# Mutations in a minibinder designed against FliS

The target was FliS from Paenibacillaceae, a chaperone that assists the secretion of flagellin. The binder was a helical protein of 94 residues. All structures and outcomes below were computed, and experiments might show different effects on binding.

Target sequence: MLSSPLQKYQQSSVKTASPGQLVVMLYDGAIRFVKQGIEAIEHGHIEQANTSLIKAQNVVNELMVTLNFDYPIAAELVRIYEYMIHLLITSNTKKDREPAAEALSYLIDLRESWASIAKPKTSSTTTGMEVRG

Starting binder: MKSESERIKEEKEKVKMIEFIEQFAEALENLFNRYEDKFSEEDKEELKRLFSIIEDLASDIEDSPPNELYKEDVREFYKSVIKLFKVILKALNR

Modelled complex:
Amino acid sequence: MLSSPLQKYQQSSVKTASPGQLVVMLYDGAIRFVKQGIEAIEHGHIEQANTSLIKAQNVVNELMVTLNFDYPIAAELVRIYEYMIHLLITSNTKKDREPAAEALSYLIDLRESWASIAKPKTSSTTTGMEVRG
Amino acid sequence: MKSESERIKEEKEKVKMIEFIEQFAEALENLFNRYEDKFSEEDKEELKRLFSIIEDLASDIEDSPPNELYKEDVREFYKSVIKLFKVILKALNR
Repeated sequence: MLSSPLQKYQQSSVKTASPGQLVVMLYDGAIRFVKQGIEAIEHGHIEQANTSLIKAQNVVNELMVTLNFDYPIAAELVRIYEYMIHLLITSNTKKDREPAAEALSYLIDLRESWASIAKPKTSSTTTGMEVRG
Repeated sequence: MKSESERIKEEKEKVKMIEFIEQFAEALENLFNRYEDKFSEEDKEELKRLFSIIEDLASDIEDSPPNELYKEDVREFYKSVIKLFKVILKALNR
């Protein structure tokens, strides 16, 4: 026996946690890196701009993977994320804040959308079920 | 006066955007059709309004030469697409 019915039930209870909170955290990370990249471009800090915008791209890629796995409907959003990655690459290549500012606006709007539906329905955690042998 | 390199780049960016928009419009139609049963009548009216705006912007982008107006239309297009997905996400999570 590789697993008991109780272990499967406990794993299912853990899966009722809000994966949307993880999505919002990823958006917040991407937003911070884009803002850092824009600020770096504005101050002529080229190496910091490169680093920050690449980190933002990586987080947006992580968003695509996470959303496709946890929210299959979000697979239709892949084109928005691909466009945002294109904007971040363009901003970094040209050292032009405008494409990054555009991507930032989309990230903020999407973050707000996910935050409104990711709010926990159970603010107080109920005790998990216990095994009865 | 723009350089030759700059003109070529602008033309390529427009072509990529048109392909983007066409693929996106198809994906949005498929998504709406797949989940139509989940939408209230109010949701459907807002989706129709947003989709009409998106179609008009896509048409304007396709018909426009590369310029500053084109870039503003592309921004408004994606903002409208995001609003449309917001309606869908809320409806599916009720």

The site on FliS was mostly helical. It included nonpolar and aromatic residues (L77, I80, Y83, Y106, L110, W114, I117), charged residues (E76, R79, E102, D109, E112) and a loop comprising Y71, P72 and I73. The binder faced it with helices 1 and 3. Each step mutated the best design so far, called the parent, and was compared with it. Mutations always refer to the binder.

Step 1. K79L and N93M, both in helix 3, were predicted to weaken binding. Binder K79 had packed against target Y106, and binder N93 against target I117. The mutant could not be placed on the target with confidence, so its contacts offered no explanation. The starting design remained the parent.

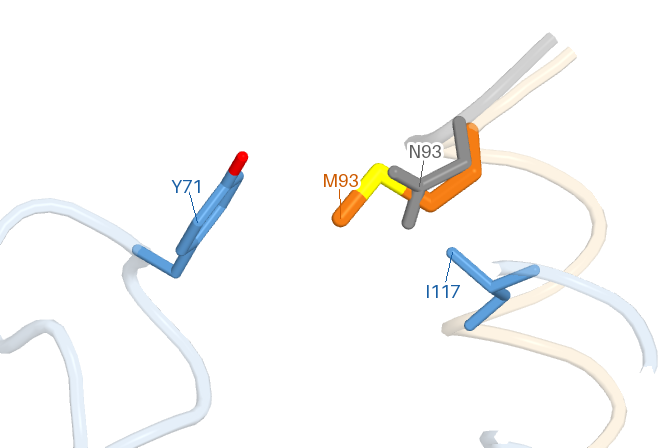
N93M beside target Y71 and I117, with the old side chain in gray, the new one in orange and target residues in blue. The close-ups each come from a single predicted structure, whose polar contacts are dashed; the discussion ignores those that don't recur across predictions.

Step 2. Q23D, in helix 1, made the modelled interaction stronger. The glutamine had only grazed target R79, whereas the aspartate formed a salt bridge with it. This charge pairing probably accounted for the gain, even though salt bridges from binder R34 to target E76 and from binder R75 to target E102 were lost. Q23D was carried forward.

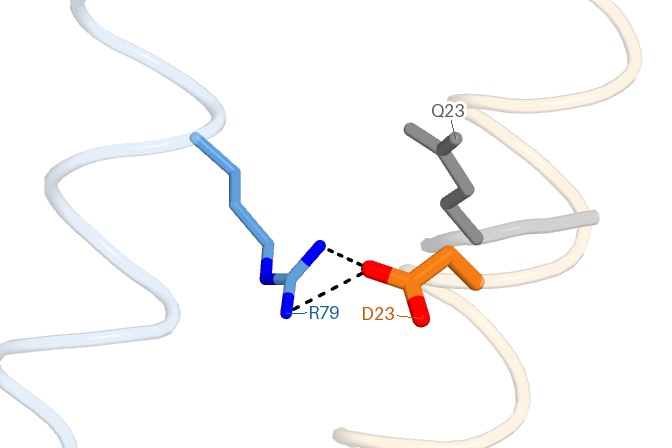
Q23D with target R79.

Step 3. With V74M and R75L in helix 3, the design ranked far lower. In the parent, binder V74 lay against target Y83, while binder R75 packed against target E102 and made a backbone hydrogen bond to target Y106. No reliable binding arrangement emerged for the mutant. A longer residue at 74 or the loss of arginine next to an acidic residue could have been responsible. Both mutations were discarded.

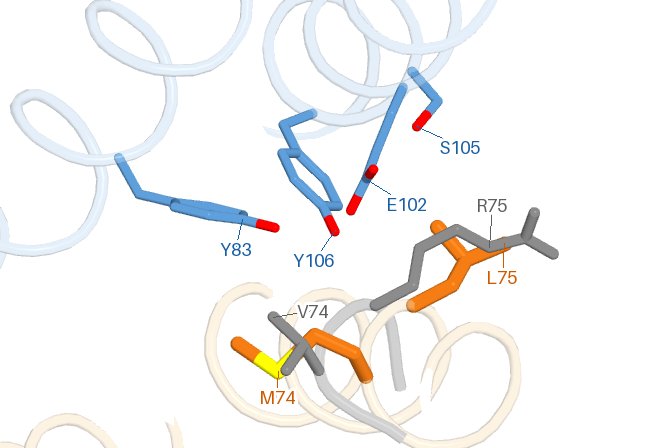
V74M and R75L with target Y83, E102, S105 and Y106.

Step 4. V74L alone was expected to hurt binding. Leucine still contacted target Y83, and binder I88 now reached target I73, but the salt bridge between binder D23 and target R79 disappeared. The larger side chain may have altered how the binder sat, at the expense of that pairing. Valine was retained.

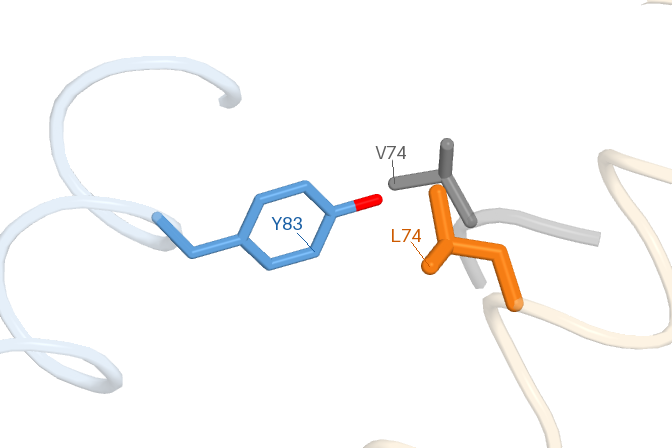
V74L with target Y83.

Step 5. R75L and K79R made the modelled interaction weaker. Binder L75 packed against target Y106 but lacked the arginine's hydrogen bond and its contact with target E102. The new arginine at 79 lay against target Y106, which the lysine had scarcely reached in this parent, and formed a salt bridge with target D109. Binder E13 and K90 also gained contacts with target Y83 and S116, respectively. The losses at 75 may have outweighed these additions, although that mutation was not isolated. The parent was unchanged.

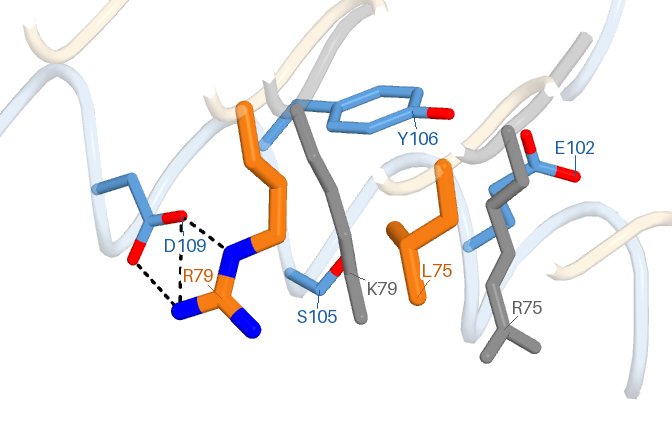
R75L and K79R with target E102, S105, Y106 and D109.

Step 6. F85P, in helix 3, was predicted to weaken binding greatly. The phenylalanine had rested against target E76, L77 and I80, and the mutant's placement was uncertain. Proline lacks the backbone NH needed for helical hydrogen bonding, so it probably disturbed a helix that carried much of the interface. It was rejected.

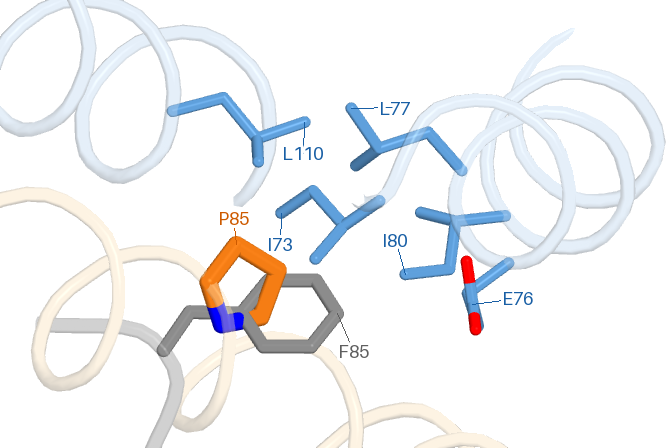
F85P with target I73, E76, L77, I80 and L110.

Step 7. M17F, in helix 1, left the ranking about the same. Methionine had been in marginal contact with target Y83, and phenylalanine packed against it. The added aromatic contact apparently contributed little, and M17 stayed.

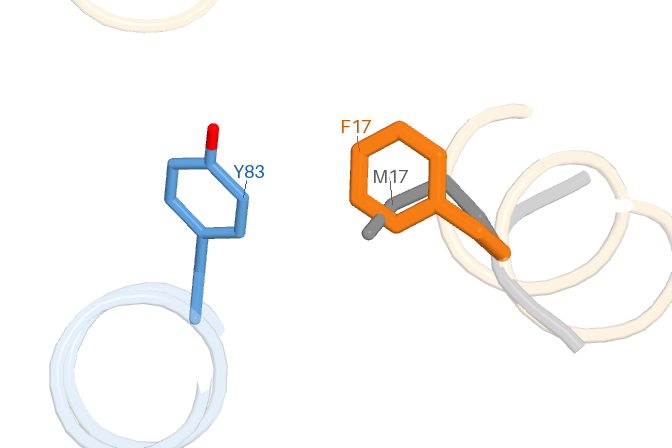
M17F with target Y83.

Step 8. With D23W and R75N, the binder was predicted to bind much more weakly. The mutations removed the acidic partner of target R79 and the arginine that had contacted target E102 and Y106. The mutant could not be positioned reliably. Losing a charge complementary to the target on each of helices 1 and 3 was a plausible cause, but the effects could not be separated. Neither mutation was kept.

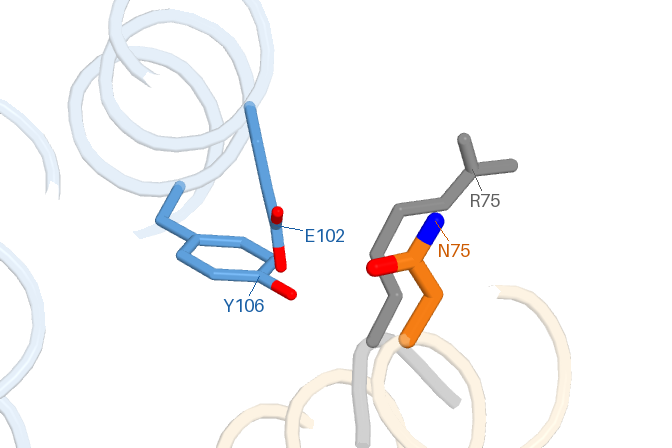
R75N with target E102 and Y106.

Step 9. F24K, in helix 1, ranked lower. The phenylalanine had packed against target E76, R79 and I80. Lysine instead formed a salt bridge with target E76 and a hydrogen bond to its backbone, while the binder shifted and its I88 met target I73. The new bonds apparently did not compensate for the lost packing, and a positive charge near target R79 may also have been unfavorable. F24 was retained.

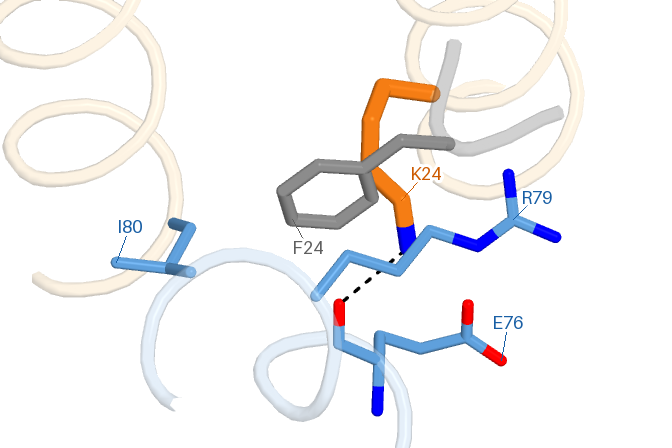
F24K with target E76, R79 and I80.

Step 10. L92M, near the end of helix 3, was expected to hurt binding. Leucine had lain against P72 in the target loop, whereas methionine contacted target I73, as did binder I88. Branched leucine may have fitted the proline ring better than flexible methionine, though the contacts did not settle this. The parent stood.

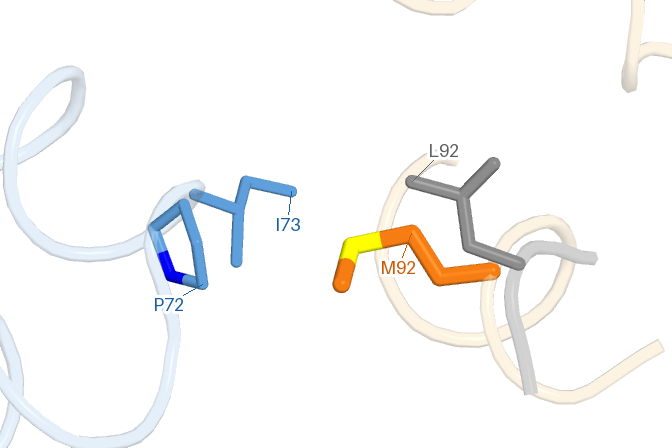
L92M with target P72 and I73.

Step 11. F20L and F85I were predicted to strengthen binding greatly. Binder F20 had packed against target R79, which L20 only brushed. At binder position 85, contacts with target E76, L77 and I80 gave way to packing against target I73. These contacts did not readily explain so large a gain. Smaller aliphatic side chains may have let the helices settle better, but neither mutation could be credited alone. Both entered the parent.

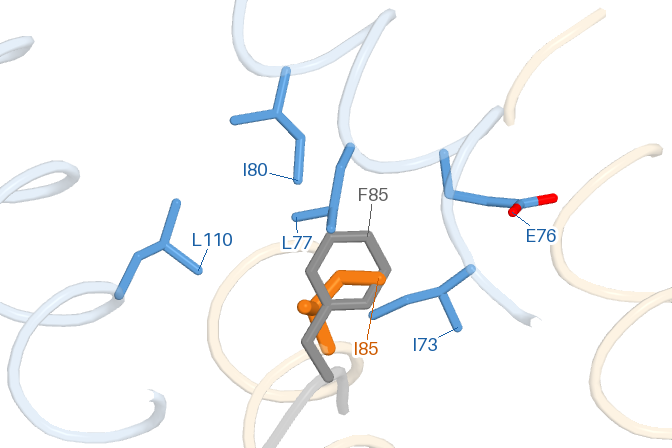
F85I with target I73, E76, L77, I80 and L110.

Step 12. With I82V and L89M in helix 3, the design ranked higher. Valine kept the contacts with target I80, Y106 and L110 and gave up the one with target D109. Methionine kept target I73, W114 and I117 and exchanged target Y71 for S113. Binder K86 gained a salt bridge with target E112, while binder K79 lost its packing against target Y106. The pair may have adjusted the nonpolar fit while allowing the new charge pairing, and both were carried forward.

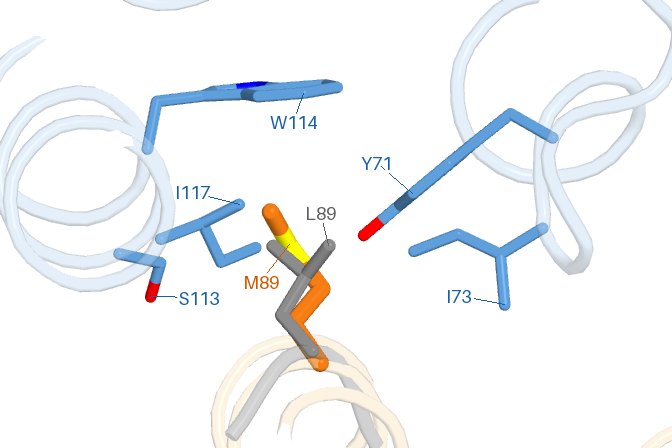
L89M with target Y71, I73, S113, W114 and I117.

Step 13. A27S and I61M were expected to help binding. In helix 1, alanine had made only faint contact with target E76 and R79, whereas the serine hydroxyl could reach target E76 and formed a hydrogen bond. Binder position 61, in helix 2, had no consistent target contact before or after. The hydrogen bond was the more direct explanation, but an indirect effect of M61 could not be excluded. This design became the parent.

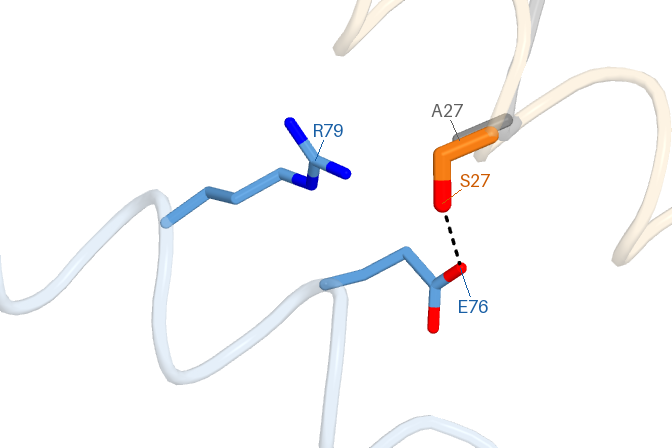
A27S with target E76 and R79.

Step 14. M17F and L50N made the modelled interaction weaker. Binder position 17 lost its slight contact with target Y83, and position 50, in helix 2, had no lasting target contact in either design. Binder L31 gained target P72, and binder I88 gained target I73 while binder M89 lost it. Because M17F had been neutral in an earlier parent, suspicion fell on L50N, which may have loosened the binder's own packing. Both were dropped.

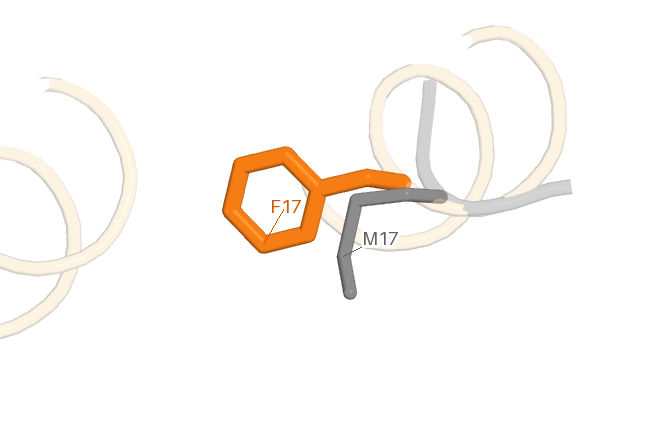
M17F, with the old binder laid onto the new pose and no target residue close enough to be drawn.

Step 15. With S27E and Y78I, the design ranked far lower. Glutamate formed a salt bridge with target R79, but it also put a negative charge against target E76, where serine had made a hydrogen bond. In helix 3, isoleucine kept the tyrosine's contacts with target Y83 and Y106 but no longer reached target I80. Binder L31 lost target E76, while binder L20 and I88 gained packing against target R79 and I73, respectively. Charge repulsion and reduced coverage of the nonpolar surface may both have contributed. Neither mutation was adopted.

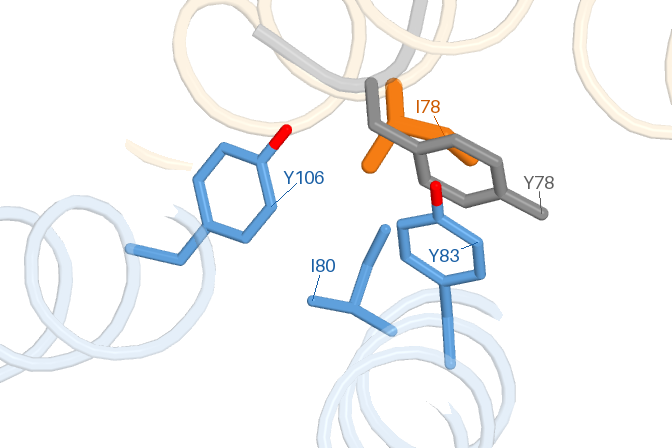
Y78I with target I80, Y83 and Y106.

Step 16. F24Q left predicted binding essentially unchanged. Glutamine lost the ring's contact with target I80, but it still packed against target R79 and formed hydrogen bonds to target E76, including its backbone. Binder I88 gained target I73, while binder M89 lost it and binder L31 lost target E76. Unlike lysine, this neutral polar residue appeared to offset the lost packing. The parent kept F24.

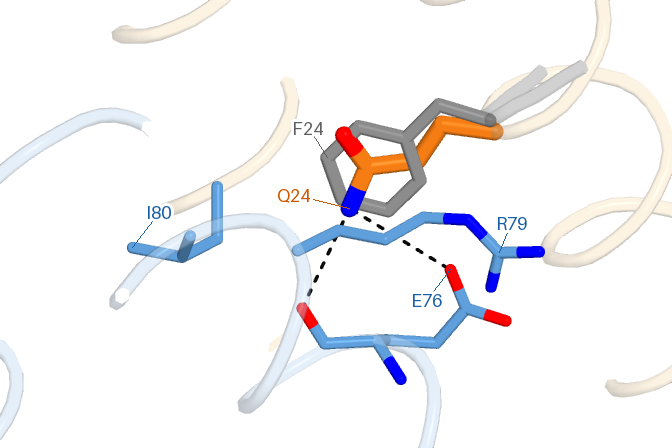
F24Q with target E76, R79 and I80.

The best design came from step 13 and carried F20L, Q23D, A27S, I61M, I82V, F85I and L89M. It ranked far higher than the start, and its interface was predicted with confidence.

Final binder: MKSESERIKEEKEKVKMIELIEDFAESLENLFNRYEDKFSEEDKEELKRLFSIIEDLASDMEDSPPNELYKEDVREFYKSVVKLIKVIMKALNR

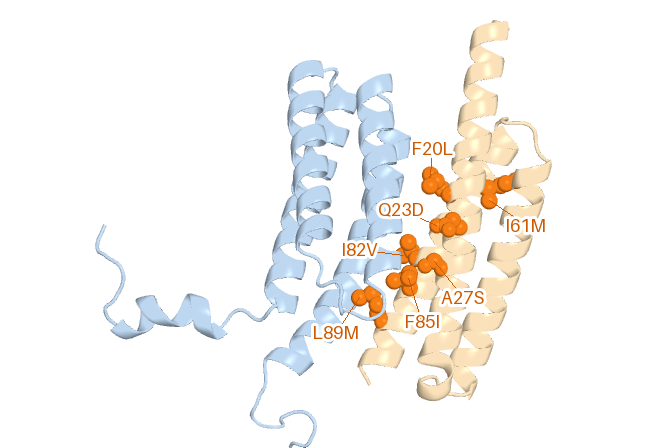
The final complex, with the target in pale blue, the binder in pale orange and side chains that differ from the start as orange spheres.

The predictions favored an unbroken helix 3 presenting closely fitted nonpolar side chains. Binder V74, Y78 and V82 covered the target surface formed by I80, Y83, Y106 and L110, while binder I85, M89 and L92 covered target P72, I73, W114 and I117. Extra bulk was not generally rewarded: valine was preferred to leucine at 74, and the large gain came with aliphatic residues replacing phenylalanine at 20 and 85 together.

Around this surface, the predictions favored polar groups matched to their target neighbors. These were an aspartate at binder position 23 for target R79, a small hydrogen-bond donor at 27 for target E76, and a lysine at 86 for target D109 and E112. Position 24 accepted phenylalanine or glutamine. Arginine at 75, near target E102 and Y106, appeared worth keeping, since every design lacking it ranked lower, though each had a second mutation. The predictions disfavored proline at 85, lysine at 24 and methionine at 92, and, less certainly, an acidic residue at 27 or a polar replacement for L50.